# Redesigning a three-helix minibinder against a PaaI family thioesterase

We began with two sequences. The target was a PaaI family thioesterase from Oscillospiraceae, possibly one domain of the full protein; enzymes of this family typically hydrolyse thioesters.

Target sequence: MSIPNGQAQMEQSIRDSLAELERRQDTISGMMALHFEEYDEAGPSLTFSLVPAPWMSNPMGVMHGGIVSSALDSTMGALSFCQVGEGSRTPTVTMSVTFLRPVPLDKKIYLRAKCSSSGRTLNNLTAELWAEGAPDRLLATACGTYFRASSGQSPLH

The binder was a minibinder of 69 residues, and this was the parent sequence for the first round.

Starting binder: MTLYERVLRAARAARDAGTVTKNARAEIRFPLFFYLQDYDASAALGGSPTEEERRELEEVSSLVSEVLS

The modelled site had three parts. One target helix offered M10, S13, I14, S17, L18 and L21, a mostly greasy stripe with serines along it. A second carried G77, A78, F81 and C82, with the strand residues F36, Y39, L46 and F48 nearby. Around these lay loops holding the charged residues R24, D26, E41, E86 and R89.

The binder met this surface mainly through its second helix. Binder residues F30, F33 and F34 filled the greasy parts, R29 reached the backbone of the target's F81, E86 and S88, and D38 and D40 formed salt bridges with the target's R24 and R89. Helix 1 added L3 and R6 at the target's S17, while helix 3 stayed mostly at the edge.

Every structure here, and every verdict on stronger or weaker binding, was computed, not measured. Whether any of these designs truly binds is unknown. In each round, mutations were made in the current parent sequence, which was replaced only when predicted binding improved.

## Round 1: E27Q

The mutation on the table was E27Q, in helix 2. Predicted binding was weaker, so E27 stayed. In the parent, this glutamate hydrogen-bonded to the target's Q9 and lay against M10 and S13. The model could not place the glutamine variant reliably, so there were no new contacts to read. Glutamine is nearly the same size and still polar, and the old contacts alone don't explain the loss.

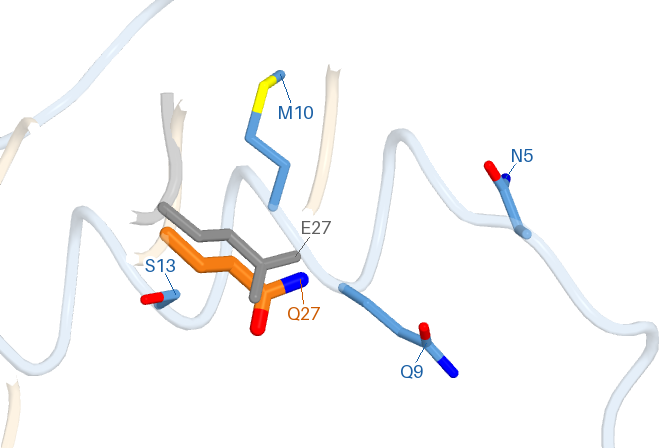
Binder mutation E27Q beside the target's Q9, M10 and S13, with the old side chain in gray, the new one in orange and the target's residues in blue. Each close-up shows one of several predicted models, with close polar atoms joined by dashes; the text follows the consensus of the predictions, so the two can differ.

## Round 2: V64L

Next came V64L, in helix 3. Computed binding went down sharply, and valine was kept. V64 had only a faint contact with the target's G87, and the leucine version gave no dependable complex. One extra carbon at the rim is a small change, and the contacts offer no explanation for so large a drop.

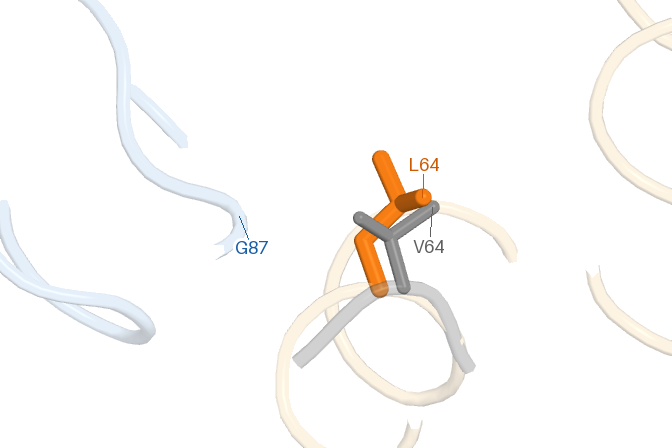
Binder mutation V64L near the target's G87, with the variant laid onto the earlier design's pose.

## Round 3: L3F

This round tested L3F, near the start of helix 1. The result was a large predicted loss, and the parent sequence stood. L3 had rested on the target's S17 and E20; with phenylalanine, the model lost its confidence in how the two proteins fit together. The bulkier ring was perhaps too large for that spot.

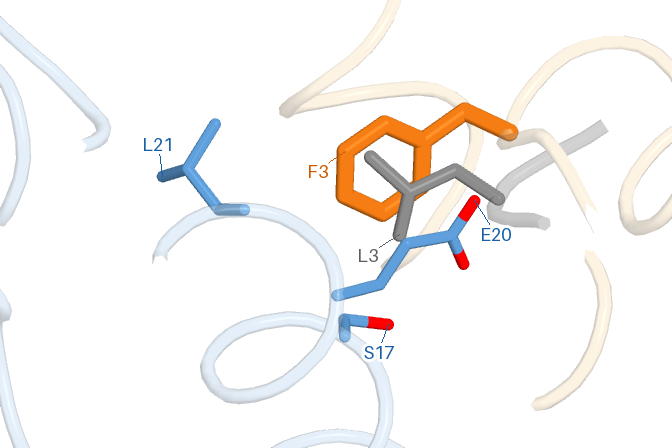
Binder mutation L3F beside the target's S17, E20 and L21.

## Round 4: R6F

One turn along helix 1, the mutation was R6F. Predicted binding was much weaker, and arginine remained. R6 had sat against the target's D16 and S17, an acid and a small polar residue. No trustworthy placement emerged for F6. A likely reason is that a greasy ring is a poor replacement for a polar, positively charged side chain beside an aspartate.

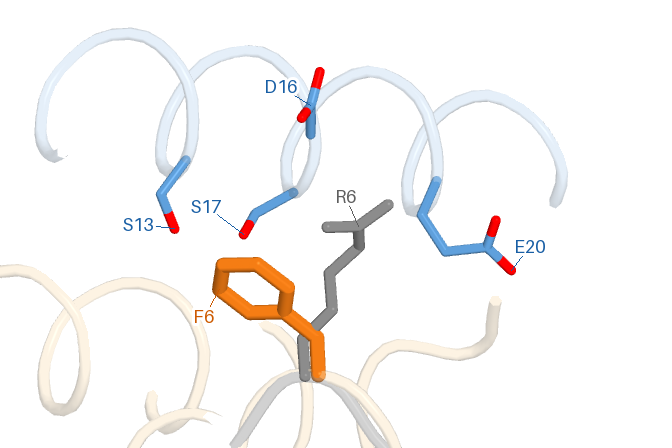
Binder mutation R6F near the target's S13, D16, S17 and E20, with the variant laid onto the earlier design's pose.

## Round 5: E27T, F33Y, L68Y

Three mutations went in together: E27T and F33Y in helix 2, and L68Y in helix 3. Computed binding fell steeply, and none was carried forward. E27 had its hydrogen bond to the target's Q9, F33 was packed against G77, A78 and F81, and L68 only grazed G85 and E86. The triple mutant's interface could not be modelled with confidence. The hydroxyl that tyrosine brought to a greasy pocket may have hurt, but the round can't separate the three.

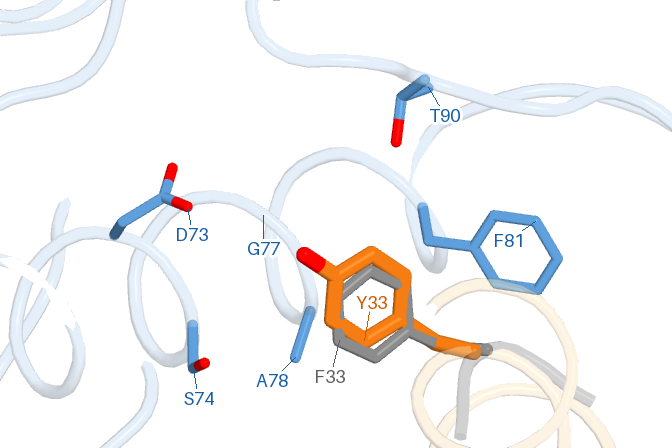
Binder mutation F33Y beside the target's G77, A78 and F81.

## Round 6: R29Y

Here the single mutation was R29Y, in the middle of helix 2. It brought a large predicted loss, and R29 was retained. This arginine's side chain had hydrogen-bonded to the backbone of the target's F81, E86 and S88 while also lying over F81 and C82. With tyrosine, the pose was no longer reliable. Tyrosine is uncharged and has far fewer hydrogen-bonding groups, so it probably could not stand in for that network.

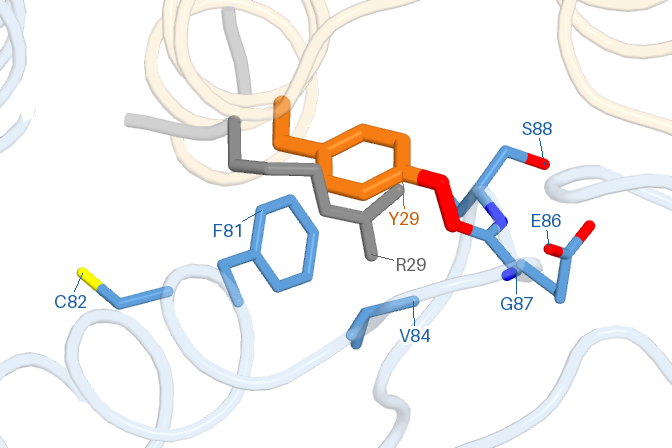
Binder mutation R29Y near the target's F81, C82, E86 and S88.

## Round 7: R6H

Back at position 6, the mutation was R6H. Predicted binding was stronger, and H6 joined the parent sequence. The new histidine kept the contact with the target's S17 but gave up the one with D16. Elsewhere, the binder's F30 gained A78, P31 gained S17, and D38 gained a hydrogen bond to S29; in exchange, L3 let go of S17 and E20, and E27 lost Q9. Unlike phenylalanine, histidine is polar, which may suit this spot better, though the local contacts alone don't show why it outdid arginine.

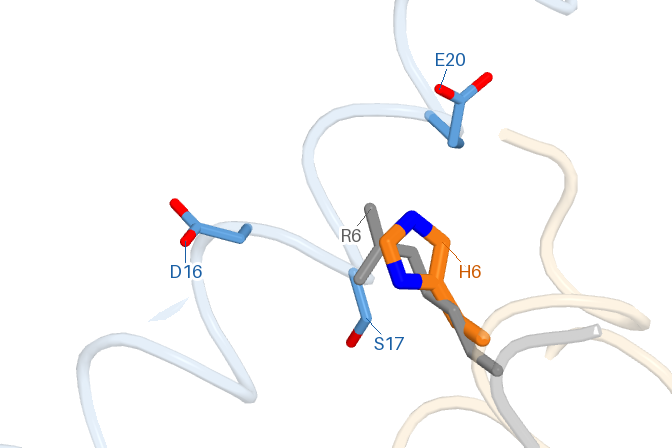
Binder mutation R6H beside the target's D16, S17 and E20.

## Round 8: P31V, F33W, D38Q

With H6 in place, three helix 2 mutations were combined: P31V, F33W and D38Q. Computed binding was far weaker, so all three were dropped. P31 had touched the target's S17, F33 had filled the space by G77, A78 and F81, and D38 had hydrogen-bonded to S29. None of the replacements could be placed with confidence. Tryptophan's extra bulk may have crowded the F33 pocket, but blame can't be assigned within the trio.

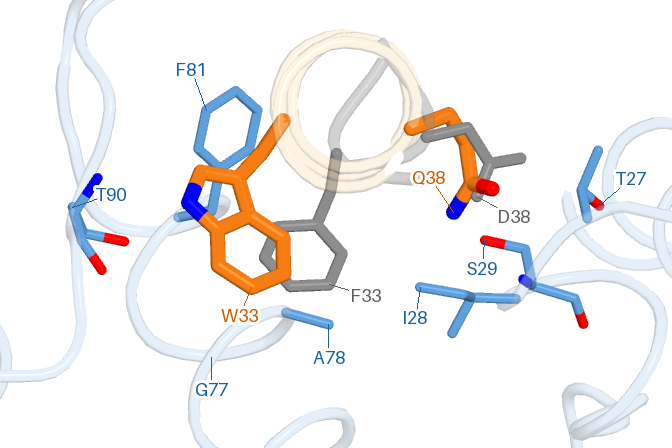
Binder mutations F33W and D38Q near the target's S29, G77, A78 and F81, with the variant laid onto the earlier design's pose.

## Round 9: L3I, R29G, L32A

This set was L3I in helix 1 with R29G and L32A in helix 2. It gave a large predicted loss, and the parent sequence was unchanged. L3 now leaned on the target's L21, L32 covered F81, and R29 bonded to the backbone of F81 and E86. The variant's pose was too uncertain to interpret. Glycine has no side chain to make R29's contacts, a plausible contributor among the three.

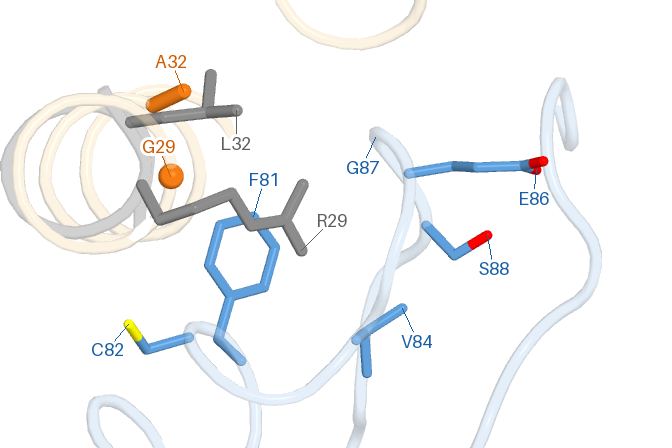
Binder mutations R29G and L32A near the target's F81, C82 and E86, with the variant laid onto the earlier design's pose.

## Round 10: H6T, N23S, A41S

Three small polar residues came in through H6T, N23S and A41S. Predicted binding dropped by a wide margin, and the parent sequence was kept. H6 had touched the target's S17, N23 had hydrogen-bonded to the backbone of G6 and packed on M10, and A41 had only brushed I28. The modelled complex was not dependable. Serine is shorter than asparagine and may not have reached as far, but the round doesn't isolate that effect.

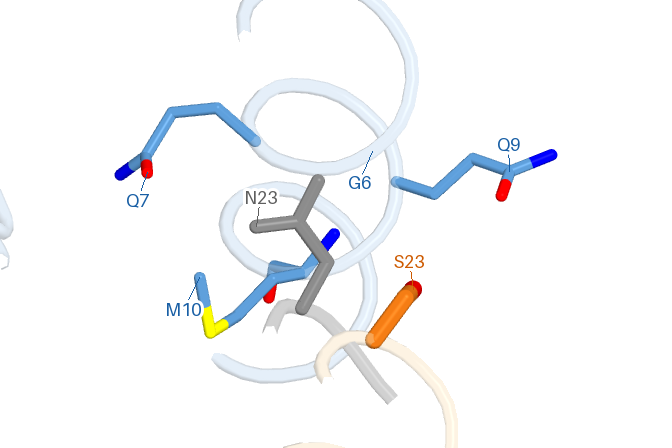
Binder mutation N23S beside the target's G6 and M10.

## Round 11: Q37S, A43W, V64Q

The next trio was Q37S and A43W in helix 2 with V64Q in helix 3. Computed binding went down heavily, and none was adopted. None of the three parent residues held much: Q37 skimmed the target's S29 and S74, V64 skimmed G87, and A43 had no lasting contact. The variant had no reliable pose, and the parent's contacts don't explain the size of the drop.

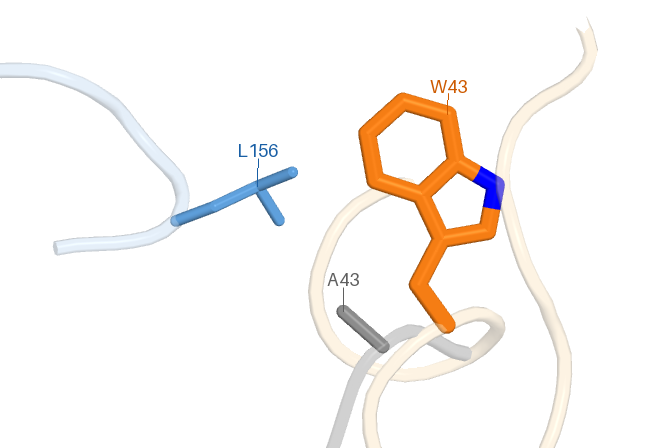
Binder mutation A43W near the target's L156, with the variant laid onto the earlier design's pose.

## Round 12: K22Y, R29I, L36Q

This round combined K22Y, R29I and L36Q, all in helix 2. The outcome was a large predicted loss, with the parent sequence retained. K22 had sat by the target's E41, an opposite charge; R29 had its backbone hydrogen bonds to F81 and E86; L36 had packed on F81 and R89. The model did not settle on a credible interface. Isoleucine cannot make R29's side-chain hydrogen bonds, which may be part of the story.

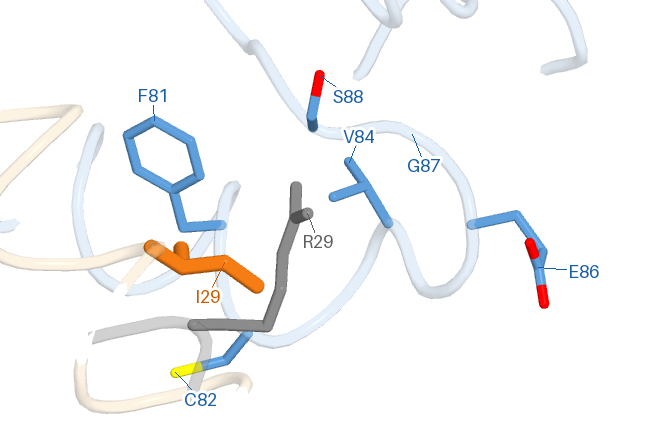
Binder mutation R29I beside the target's F81, C82 and E86.

## Round 13: T2S, P31K, G46R

Here the mutations were T2S near the start of the binder, P31K in helix 2 and G46R towards that helix's end. Predicted binding was much stronger, and all three entered the parent sequence. K31 hydrogen-bonded to the target's S13 and packed on S13 and S17, where P31 had reached only S17. S2 barely met E20, and R46 found no steady partner. The binder's L3 regained S17 and E20, while F34 gave up F48. Lysine's long, polar side chain suits a serine-lined patch, so K31 is the likeliest contributor, though it was never tested alone.

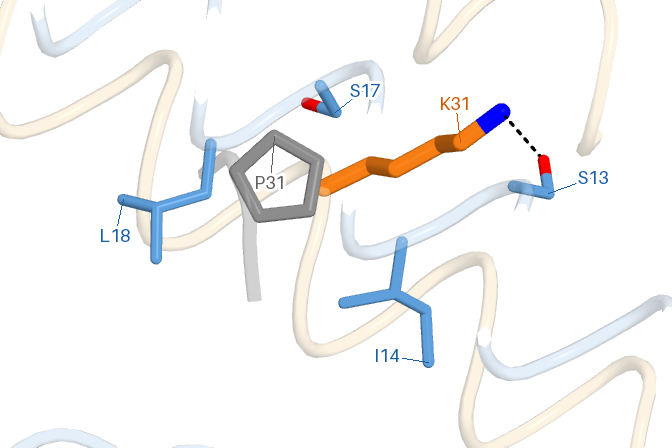
Binder mutation P31K beside the target's S13, I14, S17 and L18.

## Round 14: F34M

A single mutation followed, F34M in helix 2. Computed binding was far weaker, and F34 stayed. The phenylalanine had packed on four target residues: I14, S17, L18 and L21. This time the model did show the replacement's contacts, and M34 kept only S17 and L18. Methionine is greasy too, but it lacks the broad aromatic ring, which probably left part of the patch uncovered.

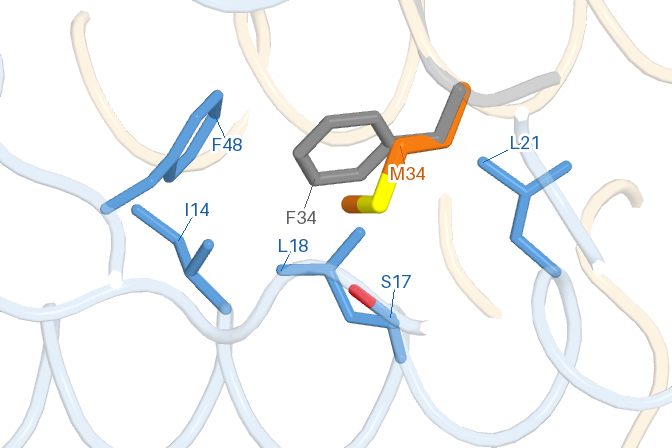
Binder mutation F34M beside the target's I14, S17, L18 and L21.

## Round 15: D38H, D40E, L57F

The mutations were D38H and D40E in helix 2, plus L57F in helix 3. Predicted binding was weaker, and the parent sequence held. D38 had formed a salt bridge with the target's R24; H38 merely packed on it. E40 preserved the salt bridge to R89, and F57 picked up L156. The binder's S42 also lost its hydrogen bond to R24. Giving up a negative charge beside an arginine is a reasonable suspect, although the mutations were not separated.

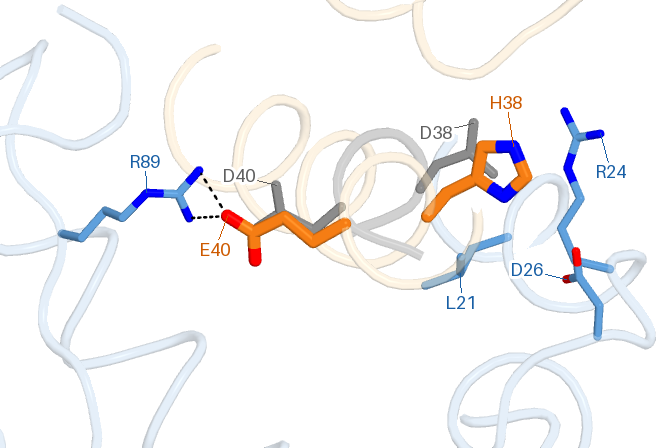
Binder mutations D38H and D40E near the target's R24 and R89.

## Round 16: L32T, L57W, V60Y

This round joined L32T in helix 2 to L57W and V60Y in helix 3. It produced a large predicted loss, and nothing was carried forward. T32 still touched the target's F81, W57 gained G152 and S154, and Y60 gained nothing steady. Meanwhile, the binder's R29 lost its hydrogen bond to F81's backbone, L3 lost S17, and L45 lost D26. New contacts at the edge evidently did not make up for the whole, but which mutation did the harm is unclear.

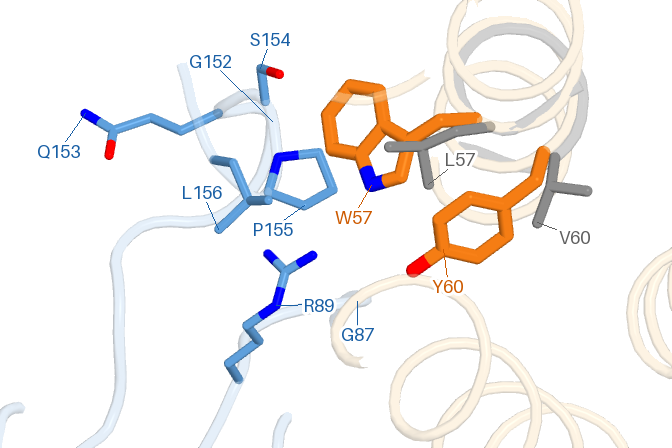
Binder mutations L57W and V60Y near the target's G152, S154 and L156.

## Round 17: K31Y, F33A, Q37G

The mutations were K31Y, F33A and Q37G, all in helix 2. Computed binding fell far below the parent's, so all three were rejected. K31 had held the target's S13 and S17, F33 had packed on G77, A78 and F81, and Q37 had packed on L21. No convincing pose came back. Alanine is much smaller than phenylalanine and would probably leave the pocket underfilled, but the loss belongs to the set.

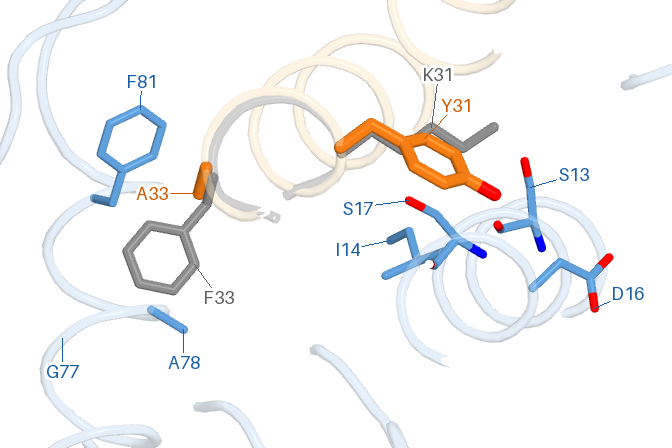
Binder mutations K31Y and F33A near the target's S13, S17, G77, A78 and F81, with the variant laid onto the earlier design's pose.

## The final sequence

The best design was the parent sequence from round 13, carrying R6H, T2S, P31K and G46R. Its predicted binding was much stronger than the starting design's, and its modelled interface was confident.

Final binder: MSLYEHVLRAARAARDAGTVTKNARAEIRFKLFFYLQDYDASAALRGSPTEEERRELEEVSSLVSEVLS

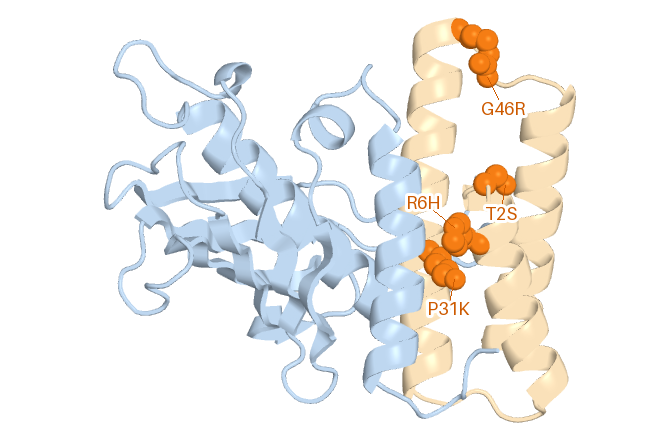
The whole final complex, with the target in pale blue, the binder in pale orange and the side chains that differ from the start as orange spheres.

## What this target wants from a binder

The predictions favor a helix that lays aromatic side chains into the greasy parts of the site. Position 34 gave the clearest case: phenylalanine outperformed methionine in a direct test against the target's I14, S17, L18 and L21. Phenylalanine at 33 is also favored beside G77, A78 and F81, since sets containing tyrosine, tryptophan or alanine there all lost, though never in isolation. F30 sat at the heart of the interface but was never varied.

Position 29 wants arginine, which can hydrogen-bond to the target's backbone around F81 while covering F81 and C82. Tyrosine failed there alone, and glycine and isoleucine failed within sets.

Along the target's serine-bearing helix, the predictions favor histidine at 6 and, more tentatively, lysine at 31. Phenylalanine at 6 is best avoided. Leucine at 3 beat phenylalanine directly, and glutamate at 27 beat glutamine, for reasons the contacts leave open.

Near the target's R24 and R89, acids at 38 and 40 make sense by charge. Sets that removed the acid at 38 lost, while glutamate at 40 kept its salt bridge in a losing set, so its own effect is unknown.

Finally, weak contact is no license to change a residue: V64L alone was predicted to be costly. Nor did added bulk in helix 3 rescue any set that contained it.